Designing a minibinder against UniProt P40896

The binder covers a surface near the C-terminal end of the target, UniProt P40896, where strands rich in hydrophobic side chains lie between loops and beside a helix. All structures and binding outcomes described here come from computation, and none has been measured.

The target sequence is: MLMPKSVALLRIRYTLEAALARGFTTVRDCGGAEGFLKAEIRQGSLNGPRLITCGHAISQTGGHGDLRSGALPASAFDSCSCHFGQVGVVADGVPECYKAAREEFRRGADFIKIMGGGGVASPTDKISNKQFCDDEIKALVDVANSYHTYVTAHAYTAEAIQNCIKLGVKGIEHGNLLDERTAELMAELGCYLTPTLVTYKVMGSDQFSAFLGPENSRKNTEVLYKGIDAMKIAQKKKVKICFGSDLLGPLYGYQTQEFRIRGKVQTTQEILLSATVTPAEMNGLGDKLGQIKPGFIADLLMMKSNPLDDITILDEPESNILFVMKEGRIY

The starting minibinder is: GDEVRIEIYILPGVSPELAERLKEALKELAKELGAKLEVEIRVENGIIRLEVRIDSPEAERLREEILMLLFELIYELMEE

Residues numbered up to 80 belong to the binder, and all higher numbers mentioned belong to the target. Each mutant is made from, and compared with, the best design so far, called the parent.

The first mutant is Asp2→Ser/Leu11→Phe. Asp2 lies in a loop without steady target contact, while Leu11, on the first strand, rests against the target's Leu308. If we swap these in, is the binder predicted to hold on any differently? Yes, its predicted hold weakens, and the parent stays. The mutant cannot be placed on the target reliably, so contacts offer no explanation, and neither change can be blamed alone.

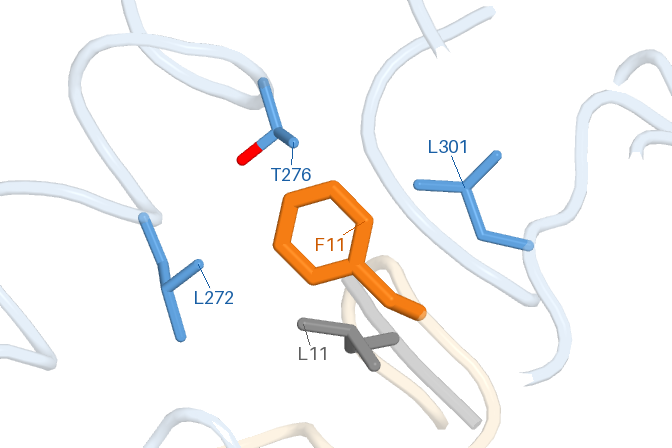
Leu11→Phe is shown near the target's Leu272, Thr276 and Leu301, with the old binder laid onto the new pose, the old side chain gray, the new one orange and target residues blue. Here and below, any dashes link polar atoms that lie close in one sampled model; the text follows the consensus of the predictions, so the two can differ.

Ser15, in a binder loop, just grazes the target's Pro294. Does Ser15→Asp hurt or help predicted binding? Neither, so the parent stays. Aspartate settles against Pro294, but Pro12 loses its contact with Gln291, and Val14 with Ile292. The gain and losses may cancel.

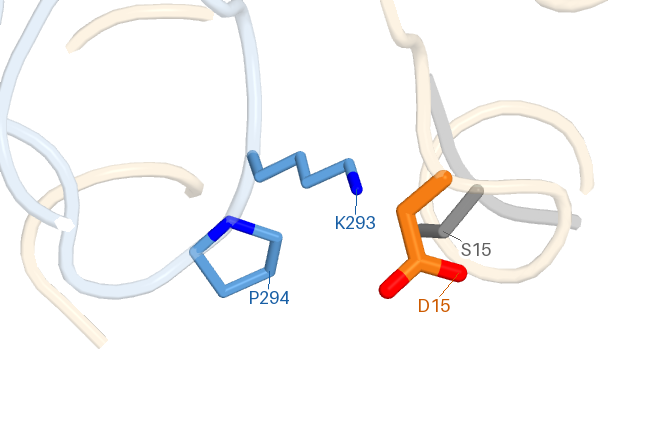
Ser15→Asp is shown with the target's Lys293 and Pro294.

On the first strand, Ile10 touches the target's Ile292, and Leu11 touches Leu308. Is Ile10→Val/Leu11→Phe predicted to bind more strongly? Yes, slightly, and it becomes the parent. Val10 still meets Ile292, while Phe11 keeps Leu308 and also reaches Gln269, Leu272 and Leu273, although Pro12 loses Gln291. The larger ring plausibly covers more of this leucine-rich patch, but its effect is not isolated. Since Phe11 is accommodated here, the first mutant's setback may have involved Ser2 or the surrounding sequence.

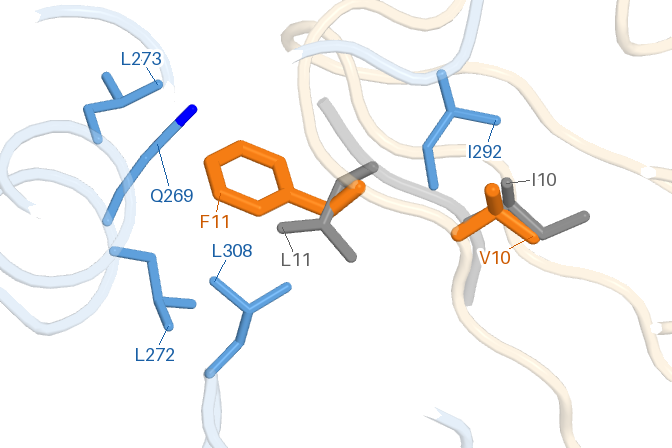
Ile10→Val/Leu11→Phe is shown with the target's Gln269, Leu272, Leu273, Ile292 and Leu308.

Phe71, on the second helix, lies across the target's Leu300, Leu301, Met302, Phe323, Met325 and Ile330. Farther along, Leu77 skims Pro294 and the terminal Glu80 skims Gly295. With Phe71→Met/Leu77→Phe/Glu80→Trp, does the modelled hold differ? Not really, and the parent stays. Met71 retains only Leu300, Met302 and Phe323, while Phe77 leans on Lys293 and Pro294 and Trp80 hardly engages. Elsewhere, Tyr9 gains Leu308 and Val10 loses Ile292. New packing at position 77 may offset the reduced coverage at 71.

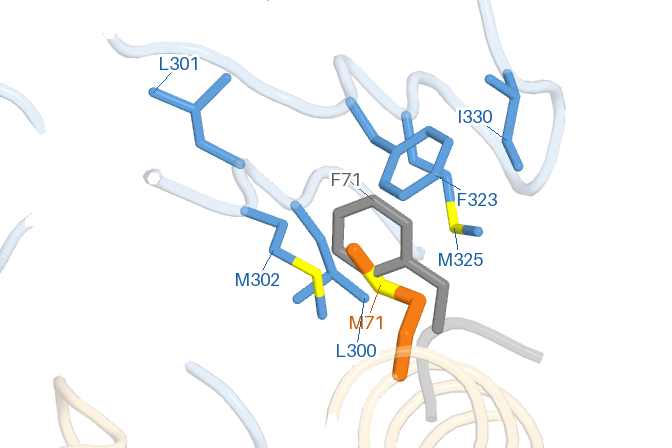
Phe71→Met is shown with the target's Leu300, Leu301, Met302, Phe323, Met325 and Ile330.

On either side of the broadly packed Phe71, Leu67 brushes the target's Met302, and Met78 nestles among Ile292, Phe296, Ala298 and Leu300, with a backbone hydrogen bond to Gly295. Does Leu67→Phe/Phe71→Ile/Met78→Phe hurt or help? It hurts predicted binding badly, and the parent stays. No dependable bound arrangement emerges. A rigid ring may not fit where flexible Met78 does, and isoleucine may cover too little of Phe71's patch, but any of the three changes could be responsible.

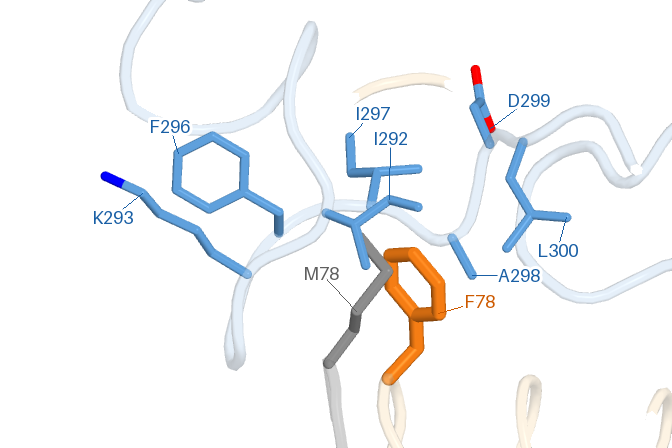
Met78→Phe is shown with target residues including Ile292, Phe296, Ala298 and Leu300.

Val10 contacts the target's Ile292, whereas Ala30 on the first helix, and Arg63 and Leu69 on the second, have no lasting target contact. Is Val10→Ile/Ala30→Lys/Arg63→Met/Leu69→Glu predicted to bind more strongly? Yes, by a large margin, and all four changes carry forward.

The binder shifts on the target. The restored Ile10 touches Met302 as well as Ile292, Ile8 also reaches Met302, and Tyr9 meets Lys304 and forms a backbone hydrogen bond with Met303. In exchange, Phe11 loses Leu273, and Pro12 loses Val277 and its backbone bond to Ile292. Closer pairing between binder and target strands is a likely explanation. The three helix positions still make no steady contact, but they could influence how the binder sits, so Ile10 cannot take sole credit.

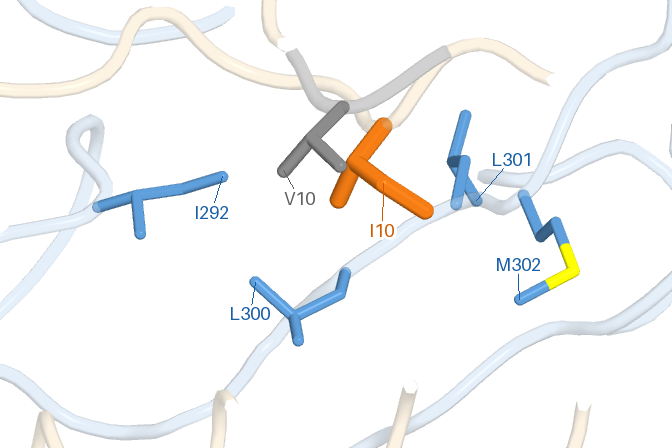
Val10→Ile is shown with the target's Ile292, Leu300, Leu301 and Met302, with the old binder laid onto the new pose.

Leu33 on the first helix and Lys36 in a loop do not engage the target, while Met68 on the second helix touches Phe323 and Ile330. If we swap in Leu33→Phe/Lys36→Glu/Met68→Lys, does the predicted hold change? Not really, so the parent stays. Lys68 keeps both partners, probably through the hydrocarbon part of its side chain. Glu17 and Arg21 lose contact with Pro294, and Met78 with Leu300, at no evident cost.

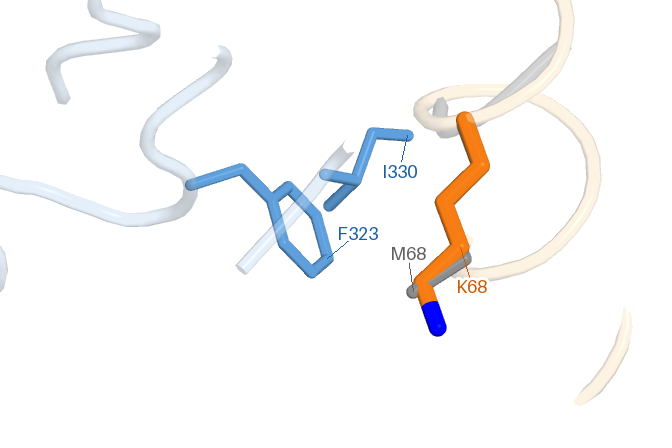
Met68→Lys is shown with the target's Phe323 and Ile330.

Does Leu33→Phe/Lys36→Glu alone, at the two positions outside the interface, hurt or help predicted binding? Neither, and the parent is kept. The new side chains find no steady target partner. The same Pro294 and Leu300 contacts disappear, so those losses do not require Lys68.

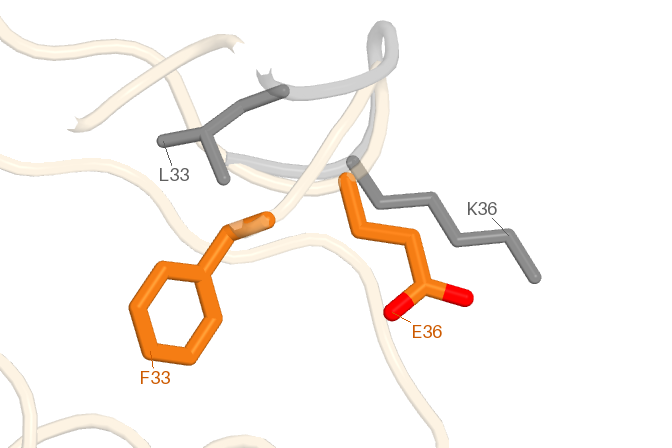
Leu33→Phe/Lys36→Glu is shown, with no target residue near enough to draw.

Lys36→Glu/Met68→Lys pairs the noncontacting loop position with the one beside the target's Phe323 and Ile330. Is this mutant predicted to bind more strongly? No, it appears comparable, and the parent stays. Lys68 preserves methionine's contacts and Glu36 adds none. Nothing is lost elsewhere, which suggests that Phe33 caused the small rearrangements in the previous two mutants.

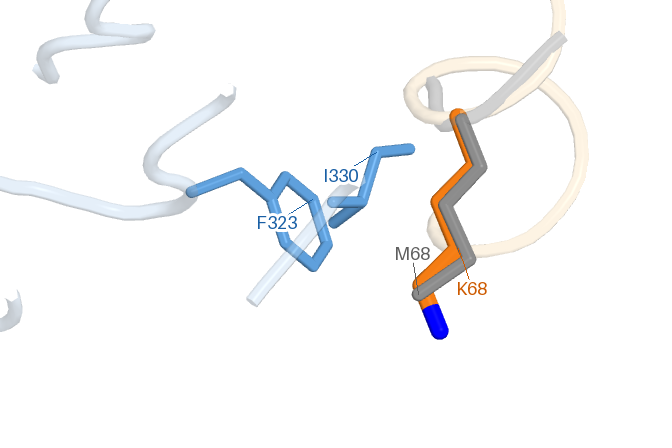
Met68→Lys is shown beside the target's Phe323 and Ile330.

Glu7, on the first strand, lightly touches the target's Met303 and Lys304. Arg42, on the second strand, has no steady partner there, and Met68 meets Phe323 and Ile330. With Glu7→Thr/Arg42→Glu/Met68→Lys, is the computed hold any different? It is much the same, and the parent stays. Thr7 grazes Lys304, Glu42 remains unengaged and Lys68 keeps the old contacts. Ile47 gains Asn306, but Met78 loses Leu300 and Glu44 comes near the target's Asp309. Repulsion between those negative charges may help cancel any gain.

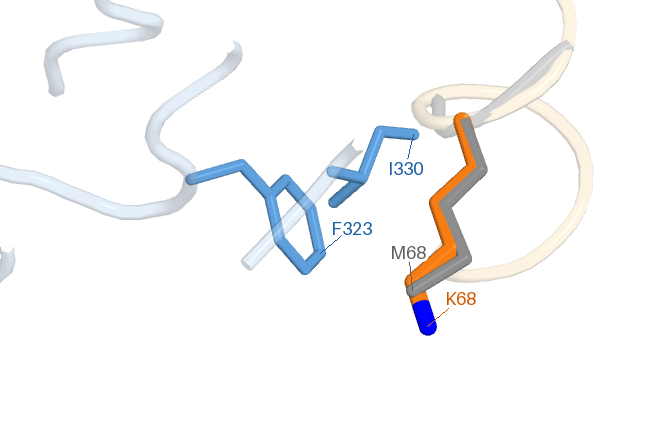
Met68→Lys is shown next to the target's Phe323 and Ile330.

Now add changes at Arg5 on the first strand and at Lys36, neither in steady contact with the target, to those same three. Is Arg5→Glu/Glu7→Thr/Lys36→Glu/Arg42→Glu/Met68→Lys predicted to bind more strongly? Yes, slightly, and it becomes the parent. Thr7 brushes Met303 and Lys304, Lys68 meets Phe323 and Ile330, and the new glutamates make no steady contact, so the contacts do not explain the gain. A more negative binder might suit the target's Lys293 and Lys304 at a distance, but that is conjecture.

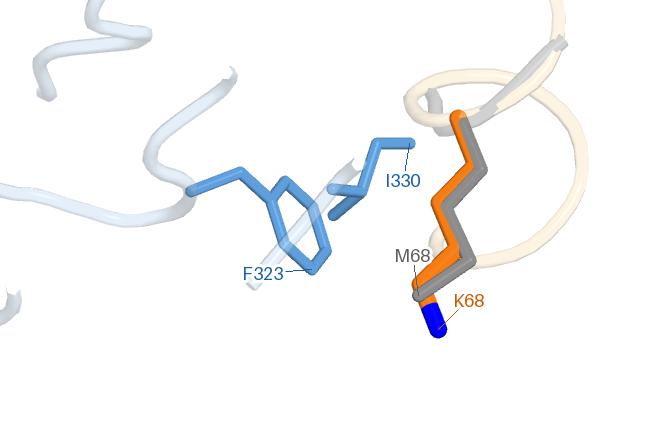
Met68→Lys is shown with Phe323 and Ile330 of the target.

Glu28 and Leu33 on the first helix, and Glu40 on the second strand, all lack lasting target contact. Does Glu28→Arg/Leu33→Phe/Glu40→Arg hurt or help predicted binding? Neither, and the parent stays. The replacements also remain outside the interface, which probably explains their neutrality. Two reversals toward positive charge cost nothing evident, so net charge alone seems a poor guide.

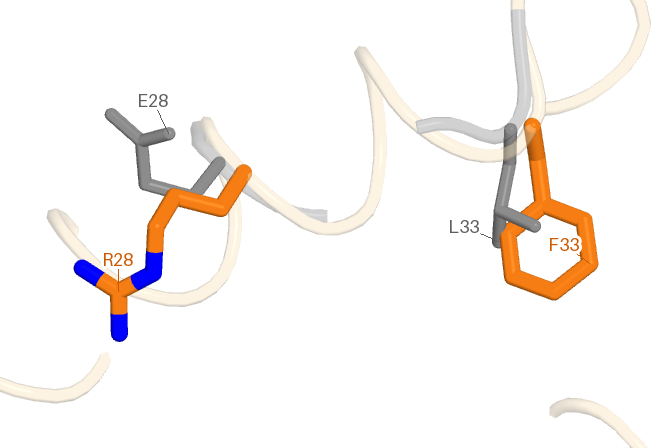
Glu28→Arg/Leu33→Phe is shown, with no target residue close enough to include.

Leu18, on the first helix, sits against the target loop at Ile292, Lys293 and Pro294. If we swap in Leu18→Arg, does the binder hold on any differently? Yes, its predicted hold is far weaker, and the parent stays. The mutant has no reliable placement on the target, and here a single change is responsible. Arginine probably forces a long, charged group into a snug nonpolar contact, with the positive Lys293 nearby.

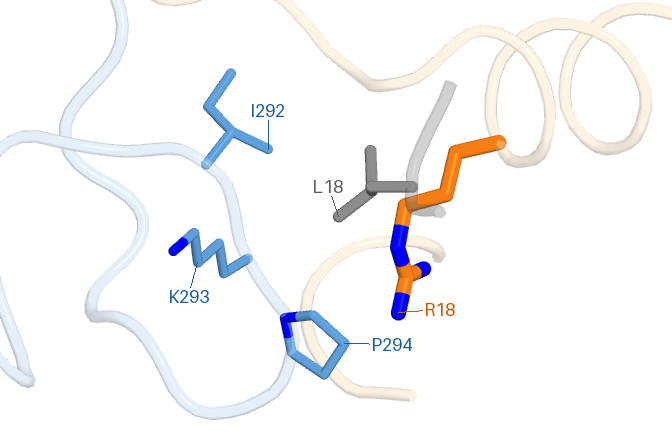
Leu18→Arg is shown with the target's Ile292, Lys293 and Pro294.

Against that same target loop, is Leu18→Met predicted to bind more strongly? No, it appears comparable, and leucine is kept. Methionine retains the contacts with Ile292, Lys293 and Pro294. Taken with the arginine result, this suggests that hydrophobic character matters more here than leucine's exact shape.

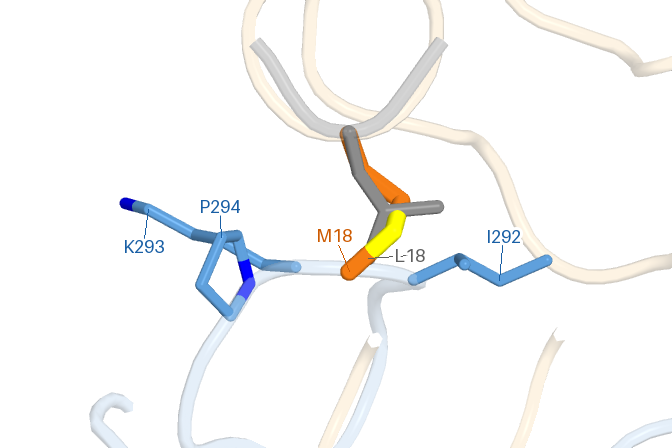
Leu18→Met is shown with the target's Ile292, Lys293 and Pro294.

The best design overall is therefore the last parent, which differs from the start by Arg5→Glu/Glu7→Thr/Leu11→Phe/Ala30→Lys/Lys36→Glu/Arg42→Glu/Arg63→Met/Met68→Lys/Leu69→Glu. It is predicted to bind far better than the starting design, and its interface is modelled with confidence.

Its sequence is: GDEVEITIYIFPGVSPELAERLKEALKELKKELGAELEVEIEVENGIIRLEVRIDSPEAERLMEEILKELFELIYELMEE

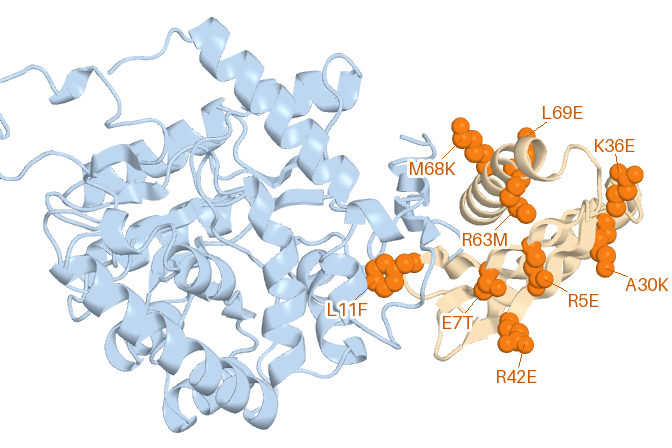
The whole final complex is shown with the target pale blue, the binder pale orange and the side chains that differ from the start as orange spheres.

For this target, the predictions favor hydrophobic packing joined to backbone hydrogen bonds. On the binder's first strand, Tyr9 and Phe11 bond through their backbones to the target's Met303 and Leu301, while Ile8 and Ile10 supply aliphatic side chains against Met302. Phe11 ends up among Leu272, Thr276, Leu301 and Pro307, a setting that appears to suit an aromatic ring. In the following loop, Gly13 and Ser15 bond to the backbone of Ile292.

On the helices, the predictions favor leucine or methionine at 18, a large hydrophobic side chain such as phenylalanine at 71, Tyr75 against Ala298 and Met325, and flexible methionine at 78, although only position 18 was varied alone. Position 68 accepts methionine or lysine, and many positions outside the interface tolerate charge changes. The things to avoid are arginine at 18, the combined reshaping Leu67→Phe/Phe71→Ile/Met78→Phe and, less certainly, serine at 2.